The target is the crossover junction endodeoxyribonuclease RuvC from Lawsonia intracellularis.

Target sequence: MISVIGIDPGSRNTGWGIVHEVSGVLHLVCCGVIQPSCNGSFAERLAHIFQEISSIIMKYKPVEASVEQVFTAQNPLTALKLGQARGAAVVACANQGLLIKDYEATTIKKTLVGHGRATKEQVSFMVGRSLGVKPDWPIDTSDALATAICHLTIRRFENRTARVAKTL

Starting binder sequence: GDRERLERLRREAREALDRWKRARARLGEEVPEFSDISDYIPFLEGAANYVRDSDSPAAQEVVRAHQAFLDVLDQ

A model of the two together, with the target as the first chain:
Amino acid sequence: MISVIGIDPGSRNTGWGIVHEVSGVLHLVCCGVIQPSCNGSFAERLAHIFQEISSIIMKYKPVEASVEQVFTAQNPLTALKLGQARGAAVVACANQGLLIKDYEATTIKKTLVGHGRATKEQVSFMVGRSLGVKPDWPIDTSDALATAICHLTIRRFENRTARVAKTL
Amino acid sequence: GDRERLERLRREAREALDRWKRARARLGEEVPEFSDISDYIPFLEGAANYVRDSDSPAAQEVVRAHQAFLDVLDQ
């Protein structure tokens, strides 16, 4: 059994979800959205993200973290804020000793739906299908769960293909 | 020997991957070309799962091609 926390970073909404795998079968443990107060400073929002992720890790004890990579945004200020929010989440994971892997949005989409141009609705549908549950969650939660599923899928295939993939 | 076995597995994996690419093309799905077969790993599971319940012959070929690829990897 392996337990993973997926994280979809955002300064206003940070999605998270914990998924565990037993013999190739994925189970949803818990998920949610962190929404720091907009009345606080940006530093206080980053601290809130760090504290909430740390608390989730201490409660559910995942051993690995899968974090969506923030690559580009429409403007530099938005990209910077997303990167800082991501940093807060990543530091919380690292401080607790988790193995951390990053995934691009296109990789997550390819893994869940089979192509990199998948819509958020297609991804959410496949999250529910992969976990055997009806998708009834906010989109940020769905994206975080997709990141966790992506990690577990790639991890499983890498283990399965170790002999062949290394020679190809 | 081990070298000959690995070369056979590489050839079989590429043939299974080519079958999968053709199946995806029948569904109108673009598949990027990669030189390393391991770069296709994220696509294989998602593509098969997405179409698993479809009665379409093209969709069922995607599912079958995915299983053929897994069978090669399990050798």

Every structure and every verdict on binding here comes from computation, and none has been measured.

The first design makes three substitutions in the starting binder: E29→Q in a loop, and P42→A and Y50→T in helix 2. The starting binder cannot be placed reliably on the target, so the old residues have no known partners. The predicted hold on the target is looser. The variant's placement is just as uncertain, and the start remains the incumbent, the best design so far.

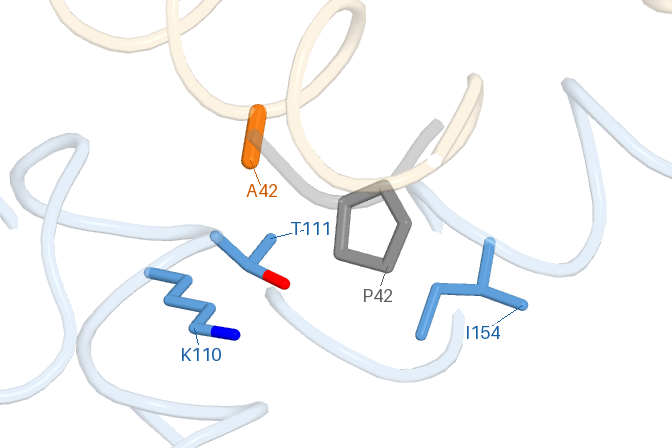
P42→A beside the target's K110, T111 and I154, with the old side chain gray, the new one orange and target residues blue. These views use one predicted model apiece and draw its polar contacts as dashes; the text counts only contacts that most of the models share.

The next design combines the loop substitution E30→D with P42→G and Y50→Q, again without dependable contacts to start from. Per the model, this probably impairs recognition of the target. No clear binding mode emerges. Glycine may loosen helix 2, but its effect can't be separated from the others.

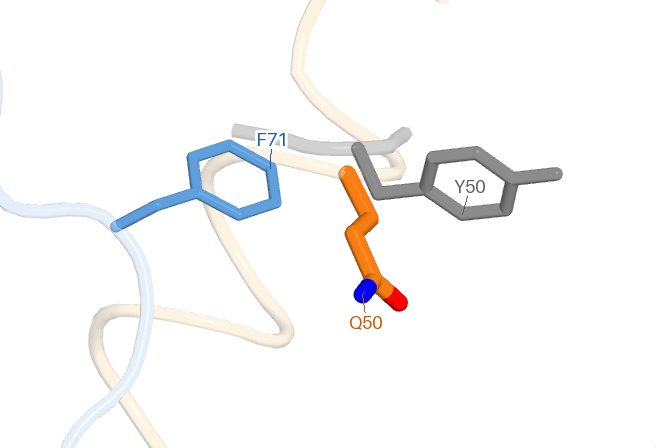
Y50→Q near the target's F71, with the old binder laid onto the new pose.

H66→L swaps a polar ring in helix 3, with no established partner, for a hydrophobic side chain. The binder is predicted to bind more loosely. It still has no settled position, so there are no contacts to explain why.

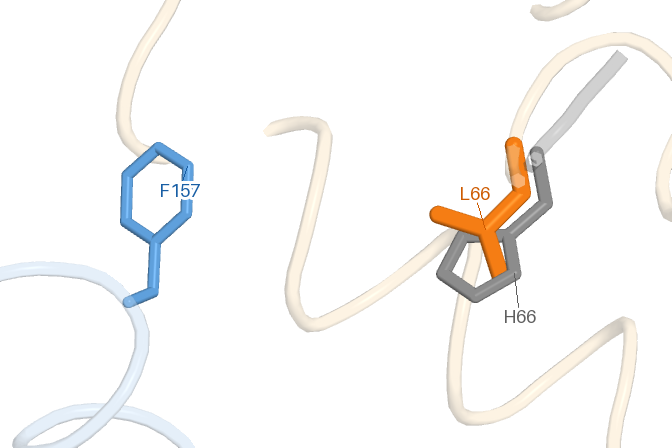
H66→L with the target's F157.

L9→I and R10→L in helix 1 come together with Y50→H, all at positions whose contacts are unknown. The computed grip is weaker. The docking stays ambiguous, and the loss can't be assigned to any one substitution.

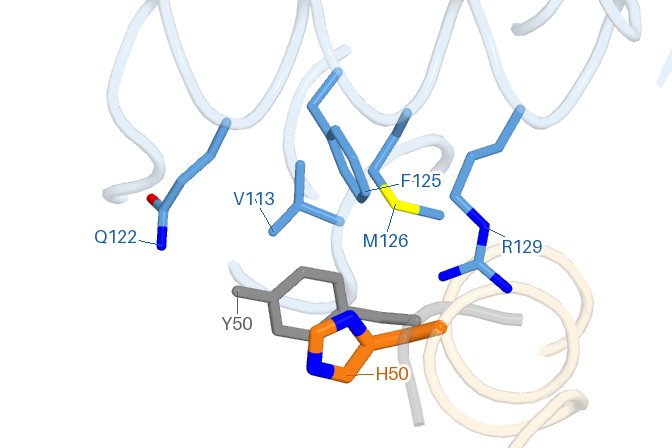
Y50→H with the target's V113, Q122, F125, M126 and R129.

R10→K keeps a positive charge in helix 1, while D53→N removes a negative one from a loop. Neither old residue has a known partner. Mild as they are, the pair probably impairs recognition in the model. Again there is no trustworthy interface to interpret, and the start is still the incumbent.

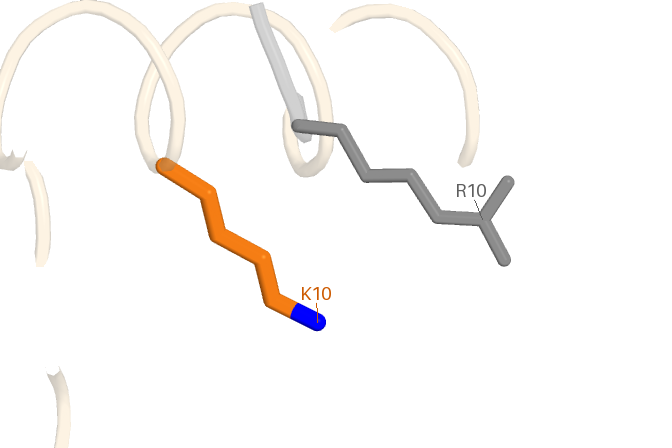
R10→K, with the old binder laid onto the new pose and no target residue close enough to draw.

E29→N neutralizes a loop residue and I41→A trims a side chain in helix 2, both still without assignable contacts. With this pair, the binder is expected to bind more tightly, and it becomes the incumbent. It now has a well-defined position, with A41 against the target's F157 and N29 making no consistent contact. A small side chain may let helix 2 settle closer to that aromatic ring, although the lost charge at 29 could also matter.

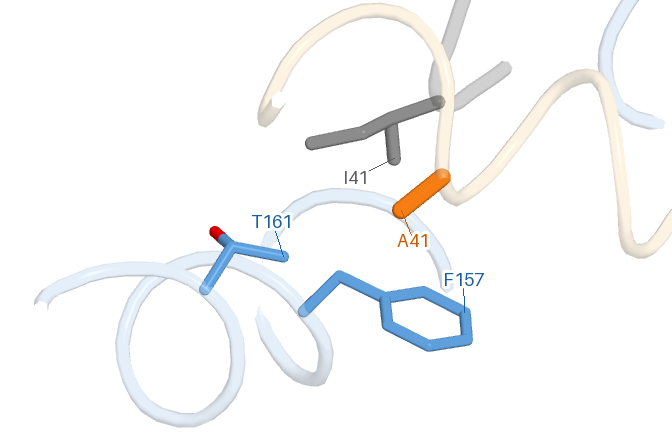
I41→A with the target's F157 and T161.

E45→K and Y50→F both alter helix 2. E45 forms a salt bridge with the target's R156 and leans on F157. Y50 lies against the target's V113, Q122 and M126 and hydrogen-bonds to Q122. The predicted hold is far looser, and the defined binding mode disappears. Lysine would put a positive charge beside R156, and phenylalanine lacks tyrosine's hydrogen-bonding hydroxyl. Either could be responsible.

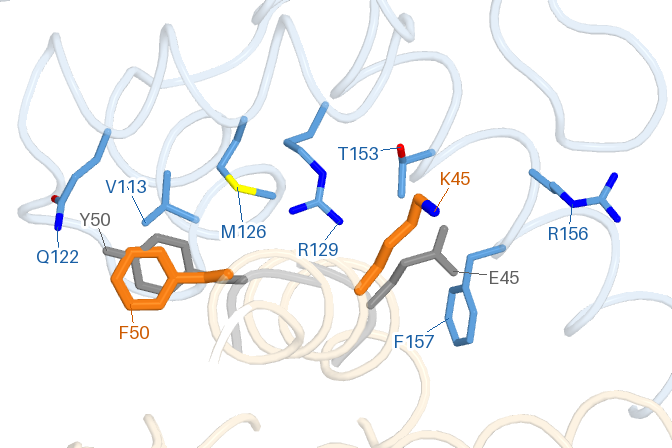
Y50→F and E45→K with the target's V113, Q122, M126, R129, T153, R156 and F157.

L9→G removes a helix 1 side chain that only grazes the target's R163 and V164. Per the model, recognition probably suffers. G9 makes no lasting contact, the binder's R10 loses its hydrogen bond to the R163 backbone, and its D36 lets go of the target's A165 and K166. Glycine favors helices poorly, so the damage may come from unsettling the structure that positions those residues.

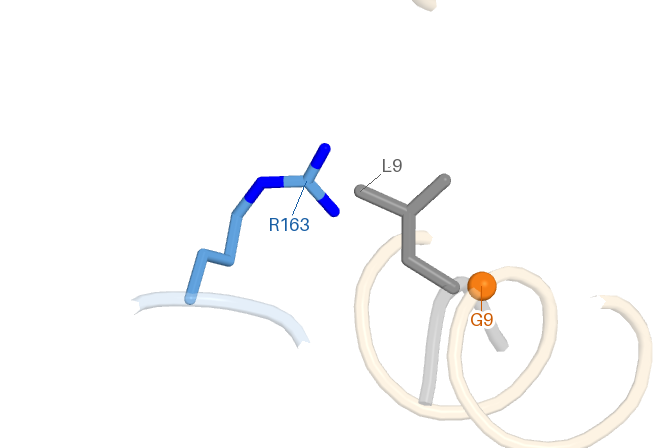
L9→G with the target's R163.

E12→R and R24→Q also sit in helix 1. E12 has no regular partner, while R24 hydrogen-bonds to the backbone of the target's G114. The binder is predicted to bind more tightly, and this design takes over as incumbent. Q24 keeps the bond, and R12 stays unengaged. The binder's next loop gains contacts: N29 with the target's H115, E30 with R117 through a salt bridge, and P32 with K110. Meanwhile L6 and R10 release the target's R163, and D36 eases off A165. A neutral residue at 24 may be more welcome near this positively charged patch, though neither substitution is tested alone.

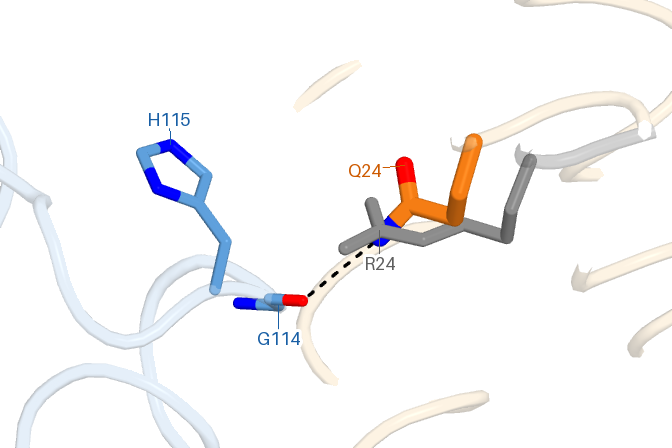
R24→Q with the target's G114 and H115.

K21→E reverses a helix 1 charge that has no stable contact. It comes with Y50→Q, where the tyrosine covers the target's V113, Q122, F125 and M126 and hydrogen-bonds to Q122. The modelled hold is much looser, and the binder can no longer be placed with confidence. Glutamine can hydrogen-bond but can't supply a broad aromatic face, which makes position 50 the likelier cause.

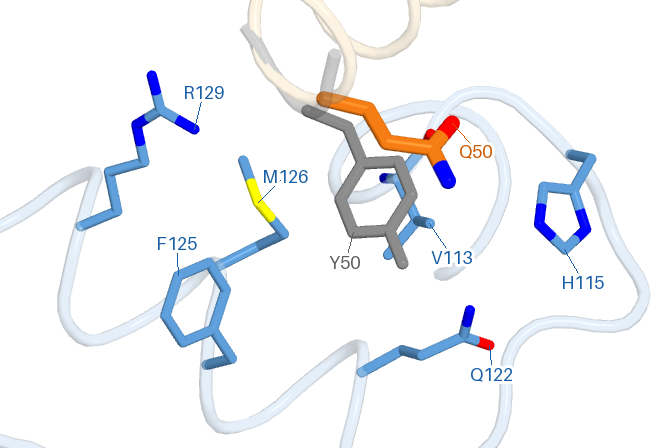
Y50→Q with the target's V113, H115, Q122, F125, M126 and R129.

F34→Q and D36→A change loop residues that brush the target's tail, F34 at L168 and D36 at A165 and K166. Alongside them, L73→N replaces a helix 3 leucine nestled against the target's F157, R160 and T161. The model suggests that recognition is severely impaired, and no reliable docking survives. Polar asparagine seems a poor match for the surface around F157, although losing F34 could also disturb the binder's own fold.

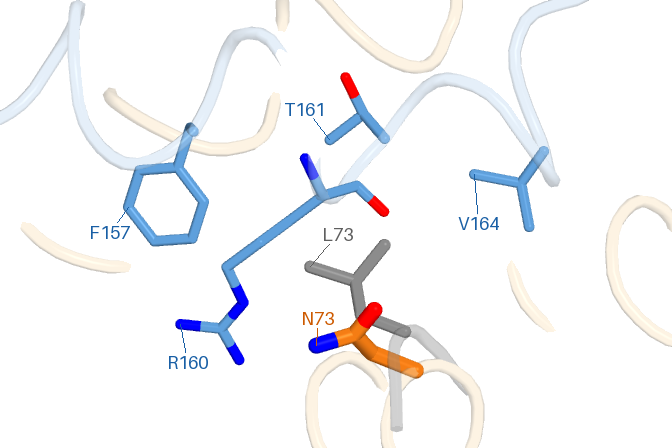
L73→N with the target's F157, R160, T161 and V164, the variant laid onto the earlier design's pose.

G46→T and Y50→I put β-branched residues into helix 2. G46 skims the target from K110 to G114, and Y50 occupies its patch around Q122 and M126. The binder is expected to bind far more loosely. Its position becomes uncertain, plausibly because threonine crowds a spot where the helix passes very close, or because isoleucine has neither the reach nor the hydroxyl of tyrosine.

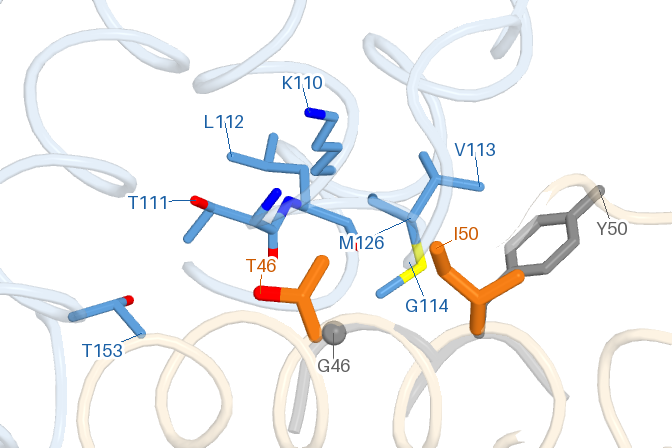
Y50→I and G46→T with the target's K110 to G114, M126 and T153, the variant laid onto the earlier design's pose.

The next design carries R10→L, E30→D and I37→K. R10 rests on the target's V164 and K166, close to the lysine's like charge, and E30 pairs with R117. I37, in helix 2, lies against the target's V164, A165 and L168 and makes a backbone hydrogen bond with K166. The predicted hold is far weaker. None of the new residues keeps a steady contact, and the binder shifts: its F69 meets the target's F157, while Q24, N29 and P32 lose their partners. Lysine probably suits the hydrophobic site at 37 poorly, and aspartate may be too short to reach R117.

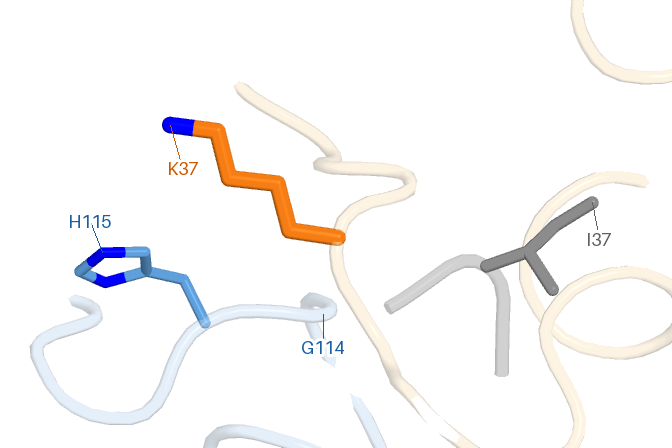
I37→K with the target's G114 and H115, the old binder laid onto the new pose.

F43→P replaces a helix 2 aromatic that presses on the target's K110 and T111. Per the model, it probably enhances recognition, and this design becomes the incumbent. P43 touches only K110. Elsewhere, the binder's R10 gains a hydrogen bond to the target's L168 backbone and L73 reaches V164, while E30 loses its salt bridge to R117. Proline often disrupts helices, yet here it earns the credit alone. Its compact, rigid ring may let the binder seat differently, though the contacts don't settle the matter.

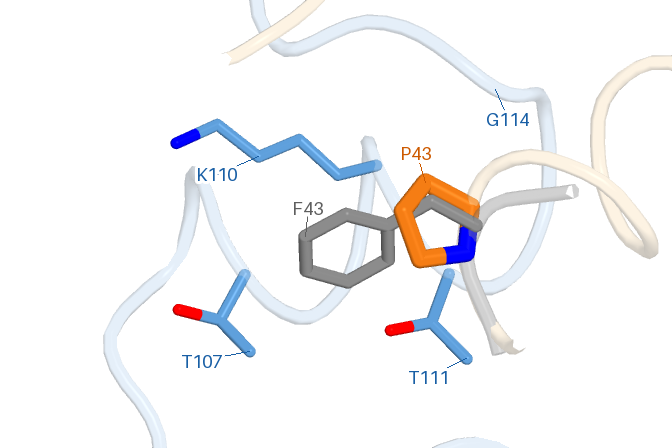
F43→P with the target's T107, K110, T111 and G114.

L9→I changes the branching of a side chain now resting on the target's L168. The binder is predicted to bind about as before, so the incumbent stays. I9 contacts T167 instead, and the binder's Y50 gains a backbone hydrogen bond to the target's R129, while the new contacts of R10 and L73 lapse. Set beside the glycine result, this suggests that position 9 benefits from hydrophobic bulk without being fussy about shape.

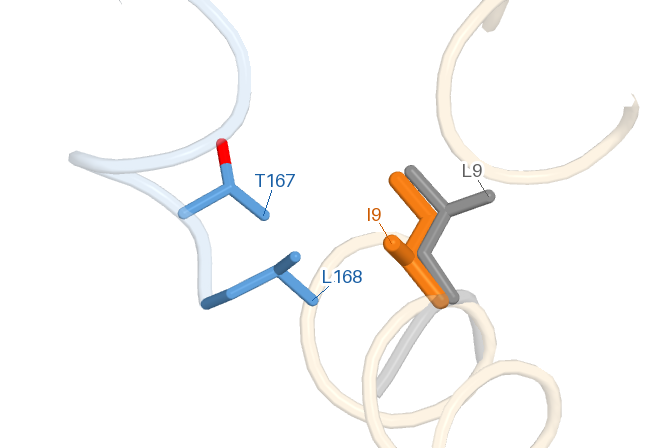
L9→I with the target's T167 and L168.

R10→L, Q24→Y and A41→I come next. R10 touches the target's L168 and hydrogen-bonds to its backbone, Q24 bonds to the G114 backbone, and A41 sits against F157. The computed hold is looser. Y24 and I41 preserve their contacts, but L10 finds no steady partner. Helix 2 picks up contacts with the target's K110, T153 and R129, while the binder's L6, N29 and P32 lose theirs. Leucine can't replace the hydrogen bond at 10, and the extra bulk at 24 and 41 may nudge the binder, but the blame can't be divided.

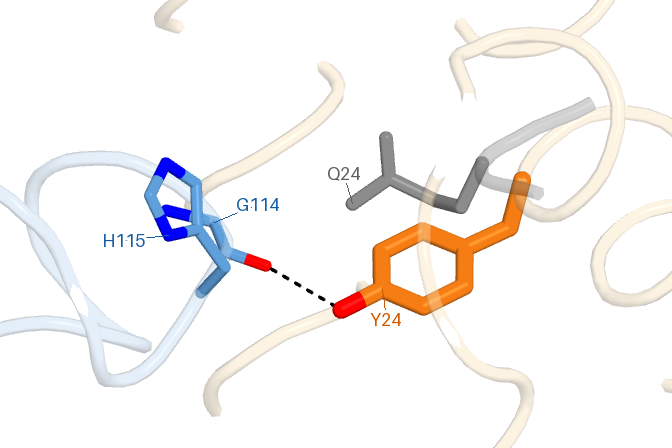
Q24→Y with the target's G114 and H115.

R10→Q changes that same partner of the target's L168, together with A25→R in helix 1 and S56→D in a loop, where neither old residue has a consistent contact. The model indicates that recognition probably improves, making this the incumbent. Q10 lies against the target's V164 and K166, while R25 and D56 stay unengaged. The binder's S35 gains a backbone hydrogen bond with L168 and D36 settles on A165, although L6 leaves T167 and R5 approaches the like-charged R163. Glutamine may suit this basic tail by staying polar without adding positive charge, but the other substitutions could contribute indirectly.

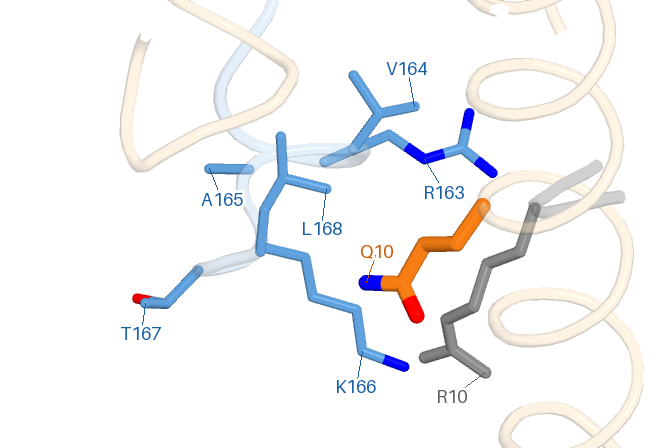
R10→Q with the target's R163, V164, A165, K166, T167 and L168.

That design is the best overall, with a confidently modelled interface and far better predicted binding than the start. It carries R10→Q, E12→R, R24→Q, A25→R, E29→N, I41→A, F43→P and S56→D.

Final binder sequence: GDRERLERLQRRAREALDRWKRAQRRLGNEVPEFSDISDYAPPLEGAANYVRDSDDPAAQEVVRAHQAFLDVLDQ

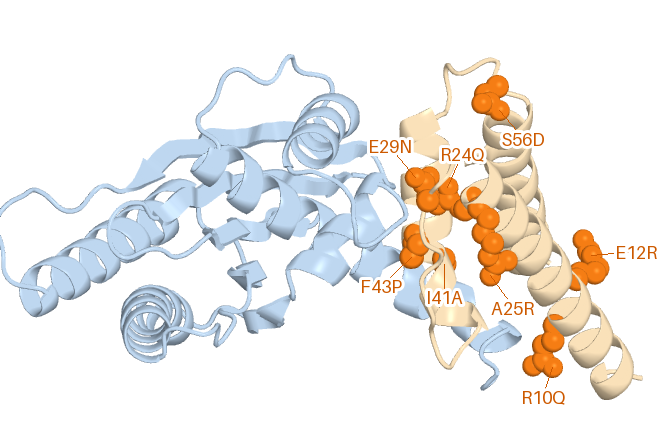
The final complex, with the target pale blue, the binder pale orange and side chains that differ from the start as orange spheres.

The predictions favor a binder that covers two largely hydrophobic patches. Y50 fills the one around the target's V113, F125 and M126 while hydrogen-bonding to Q122. Every design replacing it fares worse, though always with other substitutions present. The target's F157 is met by the binder's A41, P42, L70 and L73. Compact residues appear to suit the close approach of helix 2, with alanine at 41, glycine at 46 and, on the firmest evidence, proline at 43.

Around these patches, the modelled interface pairs acids with the target's arginines: E45 with R156, D53 with R129 and D74 with R160. Neutral amides at binder positions 10, 24 and 29 meet the target's tail and its G114–H115 loop, while S35, D36 and I37 hold the tail through backbone hydrogen bonds, helped by the hydrophobic side chain at 37. The predictions argue against glycine at 9 and, less certainly because the substitutions come in groups, against leucine at 10, positive charge at 37 or 45, and a polar residue at 73.